A binder for this site on fibroblast growth factor 21 (isoform X1, from the electric eel Electrophorus electricus) has to cover a surface of mixed chemistry. Leucines and tyrosines on the target's strands lie among acidic side chains, an arginine and exposed backbone, so burying the hydrophobic groups risks cutting their polar neighbors off from water. Every structure and outcome here is a prediction, and none draws on a binding measurement.

Target sequence: MMTRCGRDHLYTEFKHRGLFLEMFPNGTITGTPRQTGHTVIELKAVKSGETAIWGVMSSRYLCIDASGQLFSLSVYLDADCSFIEQLESDGYTHFLSTYHKLPVSLNFKGLPQKHMLPYSQFLPLRNNLFSRD

Starting design, a helical minibinder of 81 residues: MSVPERRHAVLRMANIFERLPDREAYELNLVIQRAETREELERAMARIRRILRRQTAREPLFSAQQQRYLRIARRLIRRYR

At the start, the binder's helix 1 lies along the target's Tyr92, Leu123 and Leu125, helix 2 sits by target residues Arg126 to Asn128, and helix 4 meets target Leu87 and Ser89. Each round makes substitutions in the baseline, the best design so far.

## Round 1: L52G

L52G is predicted to be very harmful and is dropped. Binder Leu52, in helix 3, has no lasting contact with the target, yet the variant cannot be placed reliably. Glycine removes a hydrophobic side chain and favors helices poorly, so the damage probably lies in the binder's own fold.

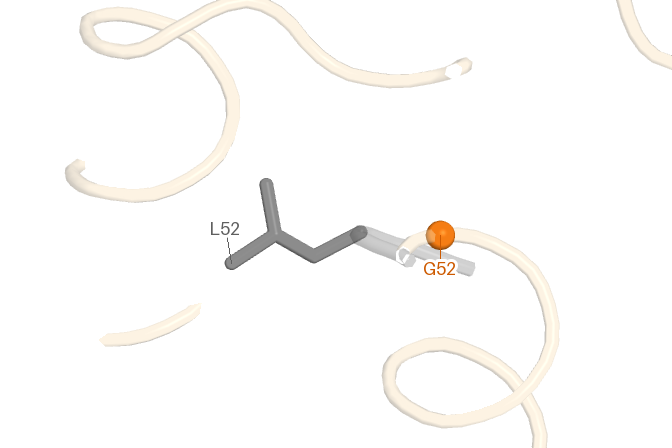
L52G, with the old side chain in gray and the new in orange; target residues, blue in these close-ups, are too distant to appear. In every panel, a dashed line is a polar contact in that particular model; only those that persist from model to model count as bonds in the text.

## Round 2: I16M and R68Y

With I16M and R68Y, the design ranks much lower, and the baseline stands. Binder Ile16 in helix 1 rests against target Leu87, while binder Arg68 in helix 4 hydrogen bonds to that leucine's backbone. The variant has no dependable binding position. Both substitutions alter the hold on the same target residue, and either could be responsible.

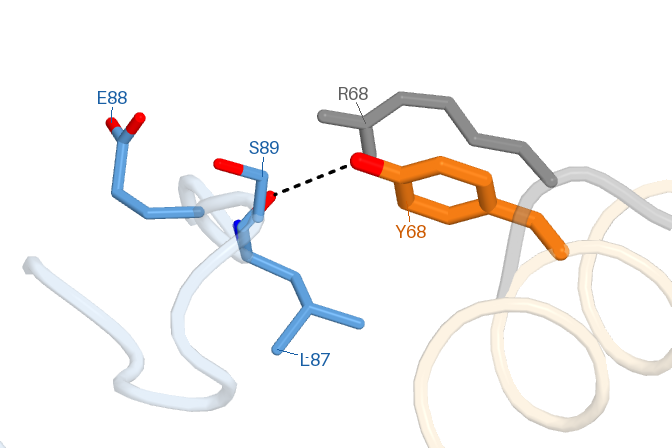
R68Y beside target Leu87, Glu88 and Ser89.

## Round 3: I16G and Q33E

I16G together with Q33E is expected to hurt badly, and neither is kept. Glycine removes the side chain that meets target Leu87. Glutamate adds a charge in helix 2, where binder Gln33 only grazes target Phe20, Gln35 and Leu125. No trustworthy complex emerges, and the two effects cannot be separated here.

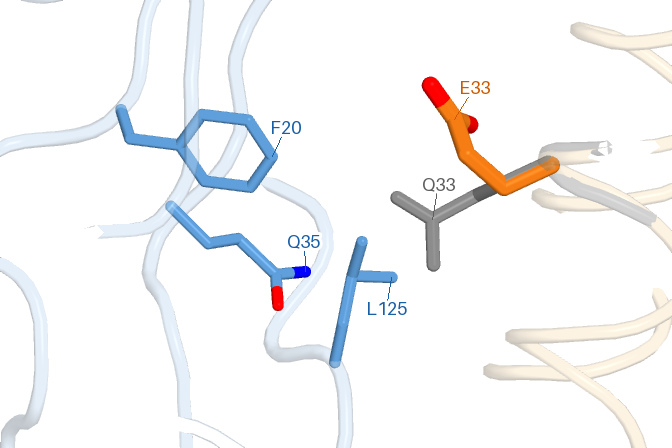
Q33E near target Phe20, Gln35 and Leu125, with the variant laid onto the earlier pose.

## Round 4: Y26D

The Y26D variant is predicted to bind much more tightly and becomes the baseline. Binder Tyr26, in helix 2, lies against target Asn127 and Asn128, whereas the aspartate just brushes target Arg126.

The whole binder shifts. Its Glu18 gains a salt bridge to target Arg4, its Arg12 gains a hydrogen bond to target Tyr92, and its His8 leaves target Glu13 for Tyr11. Binder Glu5 parts from target His16. Since the aspartate itself touches so little, losing the bulky ring may be what allows a better fit.

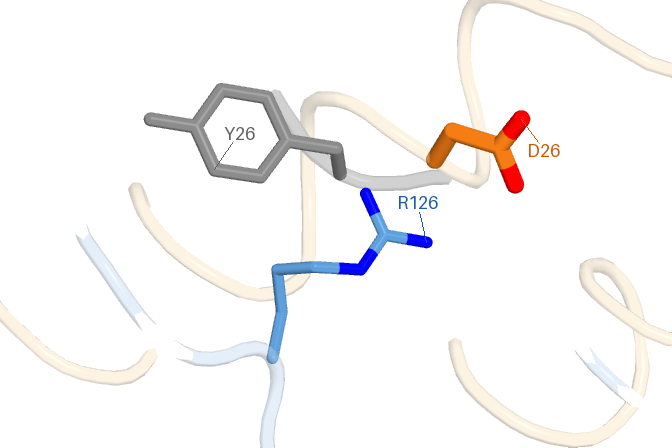
Y26D near target Arg126, with the old binder laid onto the new pose.

## Round 5: P21G

P21G is expected to help and is carried forward. Neither proline nor glycine at this position, in the loop after helix 1, keeps contact with the target. Elsewhere, binder Asn29 loses its hydrogen bond to the backbone of target Pro124 and its contact with target Leu125. These losses do not explain the gain, though a more flexible loop might let the helices settle better.

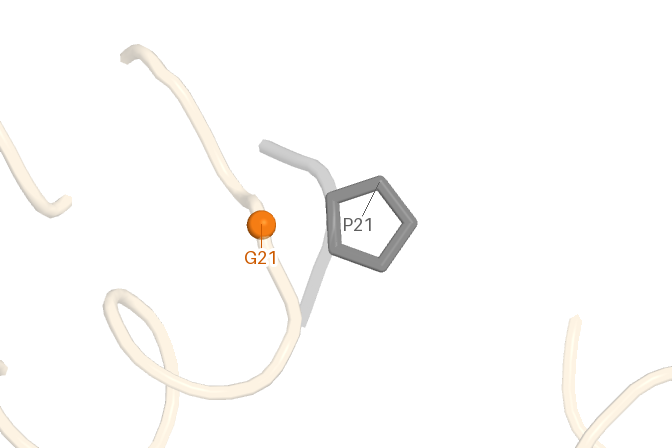
P21G, with no target residue close enough to be drawn.

## Round 6: N29A and I72V

Combining N29A and I72V gives a design that ranks lower, so it is set aside. In helix 2, Ala29 still touches target Arg126 but cannot make the asparagine's hydrogen bond to its backbone. In helix 4, the smaller Val72 keeps the isoleucine's contacts with target Leu87 and Ser89. Binder Gln33 also loses its hydrogen bond to target Gln35, while binder Asn15 gains one to the backbone of target Pro124. Lost polar pairing or looser packing could account for the decline.

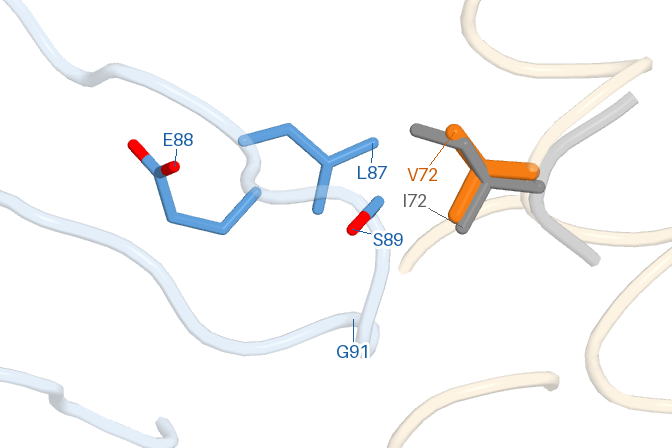
I72V beside target Leu87, Glu88, Ser89 and Gly91.

## Round 7: L76A

The L76A variant is expected to be a far weaker binder and is discarded. Binder Leu76, in helix 4, leans on Asp90 in a target loop, and alanine no longer reaches it steadily. The leucine's bulk seems to matter, whether by covering that loop or by supporting the helix.

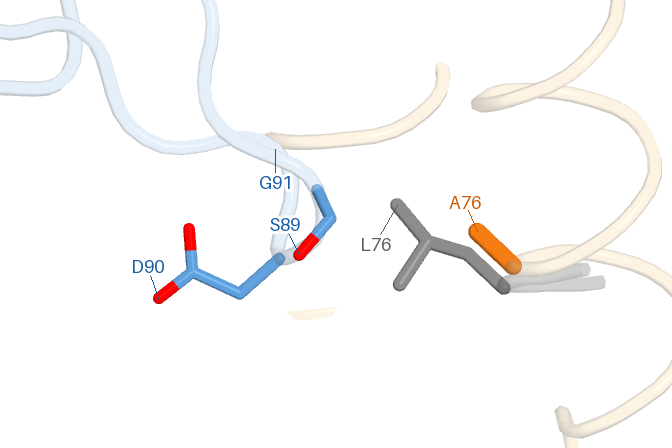
L76A opposite target Ser89, Asp90 and Gly91.

## Round 8: Q33E

On its own, Q33E is predicted to be very harmful, leaving the baseline unchanged. Binder Gln33 now hydrogen bonds to target Gln35 and the backbone of target Arg126, and lies against target Leu125. Glutamate keeps only the leucine contact. Binder Leu11 also loses target Leu125, Glu18 its salt bridge to target Arg4, and Asn29 its bond to the target's Arg126 backbone.

Glutamine can both donate and accept hydrogen bonds, whereas charged glutamate only accepts and is costly to bury. That difference probably unsettles the surrounding network.

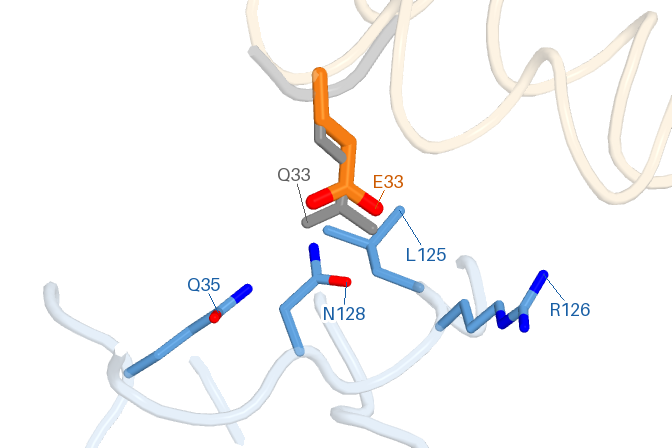
Q33E among target Gln35, Leu125, Arg126 and Asn128.

## Round 9: L76W

With L76W, the design ranks much lower and is not kept. Tryptophan preserves the contact with target Asp90 and adds a hydrogen bond to the backbone of target Ser89, and binder Arg68 gains a salt bridge to target Glu88. However, binder Arg12 loses its bond to the target's Asp90 backbone and its contact with target Leu123. The large ring may disturb an arrangement worth more than the new bonds.

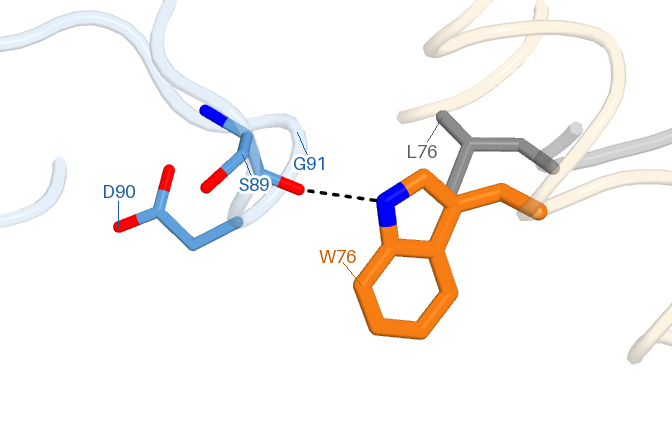
L76W beside target Ser89, Asp90 and Gly91.

## Round 10: I16E and L20E

I16E and L20E together are expected to hurt severely, and both are dropped. In helix 1, binder Ile16 meets target Leu87 and binder Leu20 skims target Met2. With glutamates there, the binder's placement becomes uncertain. A carboxylate is a poor partner for leucine, but position 16 changes only alongside other substitutions, so its share remains unknown.

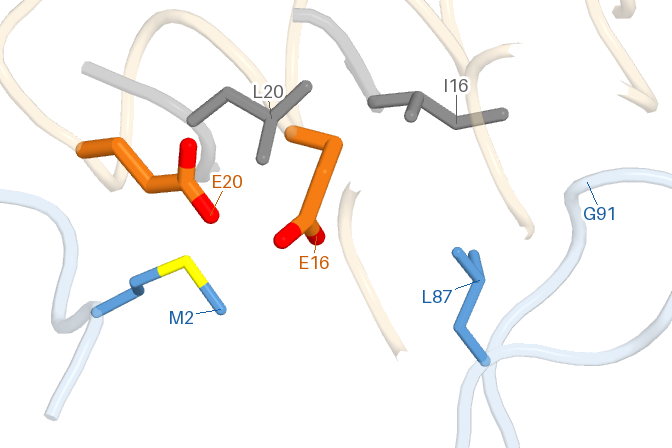
I16E and L20E near target Met2, Leu87 and Gly91, with the variant laid onto the earlier pose.

## Round 11: Q65I and Y69M

The pair Q65I and Y69M is predicted to be harmless but brings no clear gain, so the baseline stays. Binder position 65 remains away from the target, and Met69 takes over the tyrosine's contact with target Leu87. Binder Arg19 trades its salt bridge with target Glu85 for packing and a backbone hydrogen bond, and binder Gln33 loses its bond to target Gln35. Position 69 appears to need hydrophobic surface more than an aromatic ring.

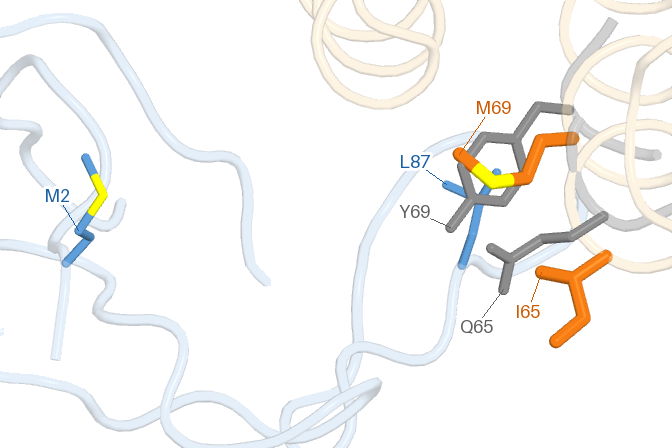
Q65I and Y69M with target Met2 and Leu87.

## Round 12: D26V and R68K

A design with D26V and R68K ranks about level with the baseline and does not replace it. By now binder Asp26 forms a salt bridge with target Arg126, which valine exchanges for simple packing. Lys68 loses the arginine's hydrogen bond to the backbone of target Leu87 and hardly reaches that residue. Unless the effects offset each other, neither polar contact is essential. This fits the idea that Y26D helps mainly by removing bulk.

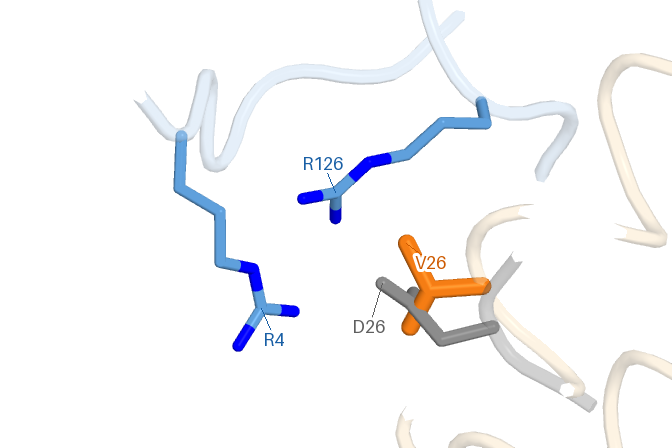
D26V near target Arg4 and Arg126.

## Round 13: H8D and N29D

With H8D and N29D, the design is expected to be a stronger binder, and it becomes the baseline. In helix 1, Asp8 gives up the histidine's contact with target Tyr11 and hydrogen bonds to target Tyr92, although it sits near the like charge of target Glu13. Binder Arg12 loses its own bond to that Tyr92, while binder Asn15 gains one to the backbone of target Pro124.

Binder Asp29 keeps the asparagine's packing and backbone hydrogen bond with target Arg126. Its negative charge plausibly suits the arginine, but neither substitution can be credited alone.

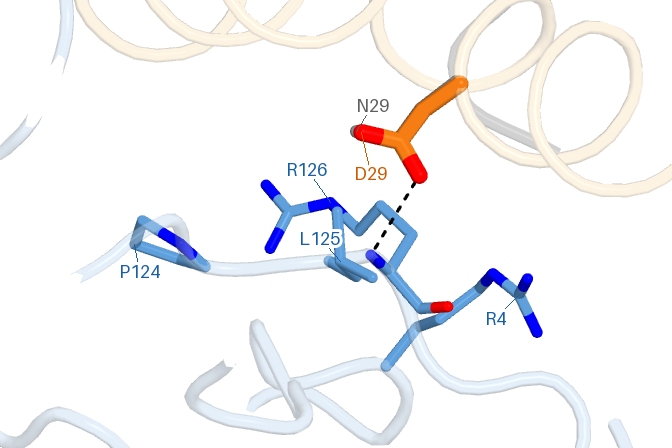
N29D beside target Arg4, Pro124, Leu125 and Arg126.

## Round 14: N15D and I72Q

N15D combined with I72Q is predicted to be very harmful and is rejected. Binder Asn15 touches target Leu123 and bonds to the backbone of target Pro124, while binder Ile72 covers target Leu87 and Ser89. The variant finds no convincing position. Aspartate cannot donate a hydrogen bond to proline's carbonyl, and glutamine puts a polar group against a leucine, so both are suspects.

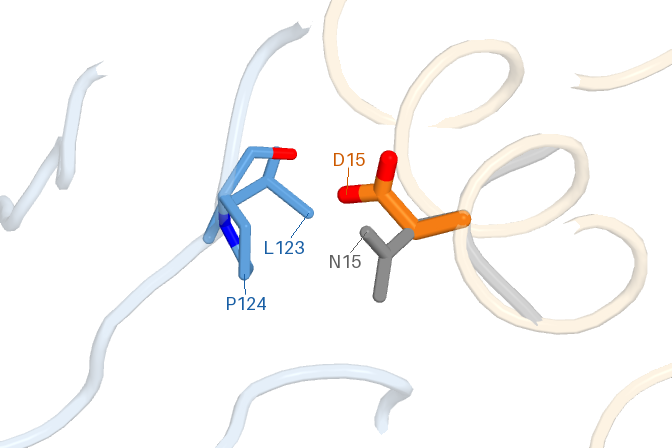
N15D near target Leu123 and Pro124, with the variant laid onto the earlier pose.

## Round 15: L76R

The L76R variant is predicted to bind much more weakly, and leucine stays. Arginine still touches target Asp90 and adds a hydrogen bond to its backbone, without a salt bridge. Binder Gln65 and Tyr69 pick up contacts with target Met2, while binder Gln33 loses its bond to target Gln35. These changes hardly explain so large a drop. Taken with alanine and tryptophan, the result suggests that position 76 needs leucine's size and nonpolar shape.

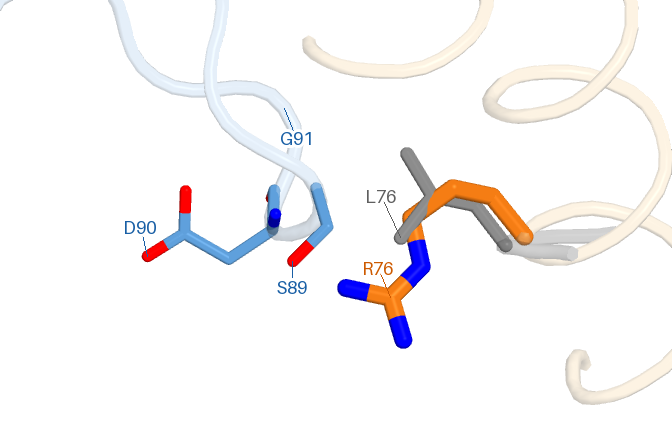
L76R beside target Ser89, Asp90 and Gly91.

## Round 16: R12Y

R12Y is expected to hurt greatly and is not adopted. Binder Arg12 stretches from helix 1 across target Gly91, Tyr92 and Leu123 and hydrogen bonds to the backbone of target Asp90. With tyrosine, no reliable complex is predicted. A rigid ring presumably cannot match arginine's flexible stem and hydrogen-donating tip.

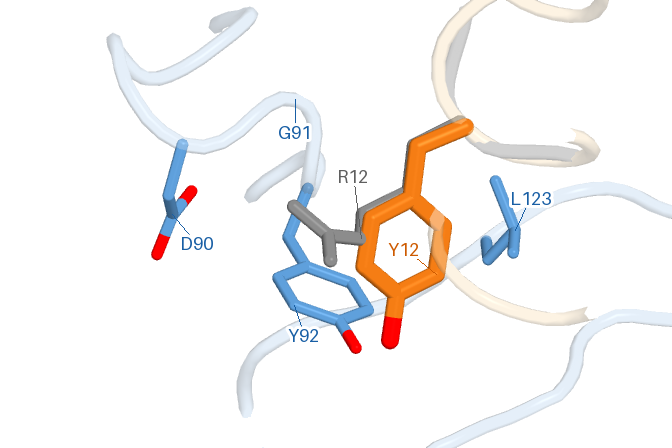
R12Y near target Asp90, Gly91, Tyr92 and Leu123, with the variant laid onto the earlier pose.

## Round 17: N15G

The N15G design ranks far lower, so asparagine remains. Glycine has no side chain to touch target Leu123 or bond to the backbone of target Pro124, and the binder's position becomes doubtful. This single substitution shows that position 15 is sensitive, probably through those contacts, although glycine may also loosen helix 1.

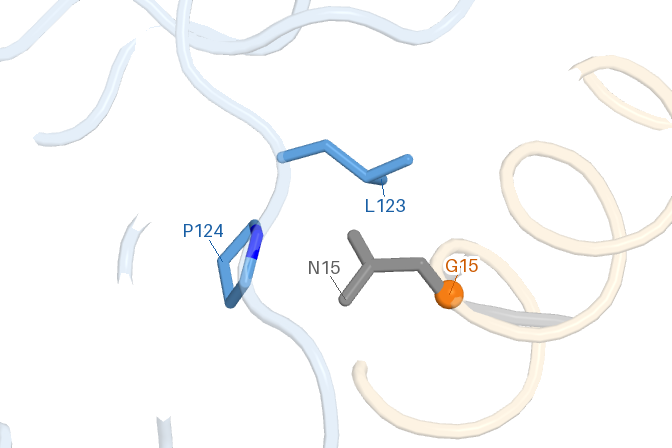
N15G near target Leu123 and Pro124, with the variant laid onto the earlier pose.

## Round 18: R12E

With R12E, the design is expected to be a much weaker binder, and the baseline is retained. The binder adopts a different pose, in which its Glu12 forms a salt bridge with target Arg60, hydrogen bonds to target Ser74 and touches target Leu73. Glutamate cannot donate the arginine's bond to the target's Asp90 backbone, and its charge likely clashes with that acidic region. The new contacts do not make up for the move.

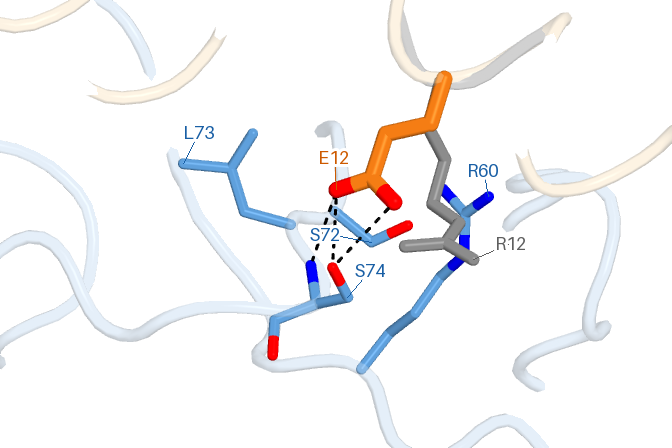
R12E near target Arg60, Ser72, Leu73 and Ser74, with the old binder laid onto the new pose.

## What the predictions favor

The best design comes from round 13 and carries H8D, P21G, Y26D and N29D. It ranks far higher than the start, and its interface is predicted with confidence.

Final sequence: MSVPERRDAVLRMANIFERLGDREADELDLVIQRAETREELERAMARIRRILRRQTAREPLFSAQQQRYLRIARRLIRRYR

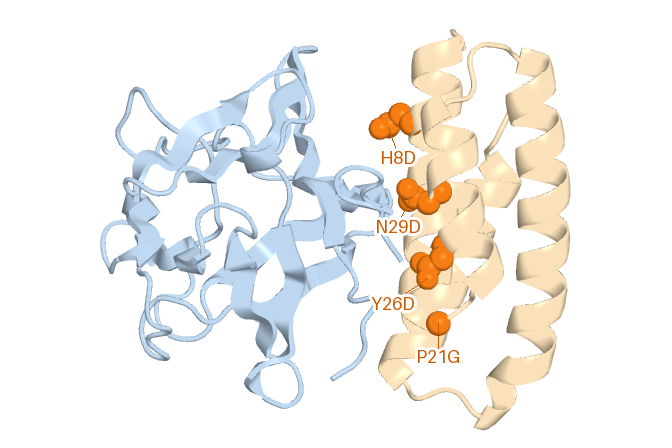
The final complex, with the target in pale blue, the binder in pale orange and the side chains that differ from the start as orange spheres.

The predictions favor side chains that cover the target's leucines while hydrogen bonding to nearby backbone. Binder Arg12 does this at target Asp90 and Leu123, Asn15 at target Pro124 and Leu123, and the neutral Gln33 at target Arg126 and Leu125. Every single substitution tried at these positions is predicted to be very harmful.

Around target Leu87, the favored design keeps hydrophobic residues at binder positions 16, 69 and 72, though the evidence comes from paired substitutions. Methionine appears acceptable at 69. Facing target Asp90, binder position 76 prefers leucine to the smaller, larger and charged alternatives tried.

Near target Arg126, the predictions favor a compact residue at binder position 26, where aspartate serves and valine seems tolerated, and probably a hydrogen-bonding one at 29. Aspartates at 8 and 29 help as a pair, and glycine is preferred to proline in the loop at 21.

The changes to avoid are bulky tyrosine at binder position 26, glutamate at 12 or 33, tyrosine at 12, and glycine at helical positions 15 and 52, even though the latter lies away from the target. An added hydrogen bond does not by itself make a better design, particularly when it comes at the expense of existing contacts.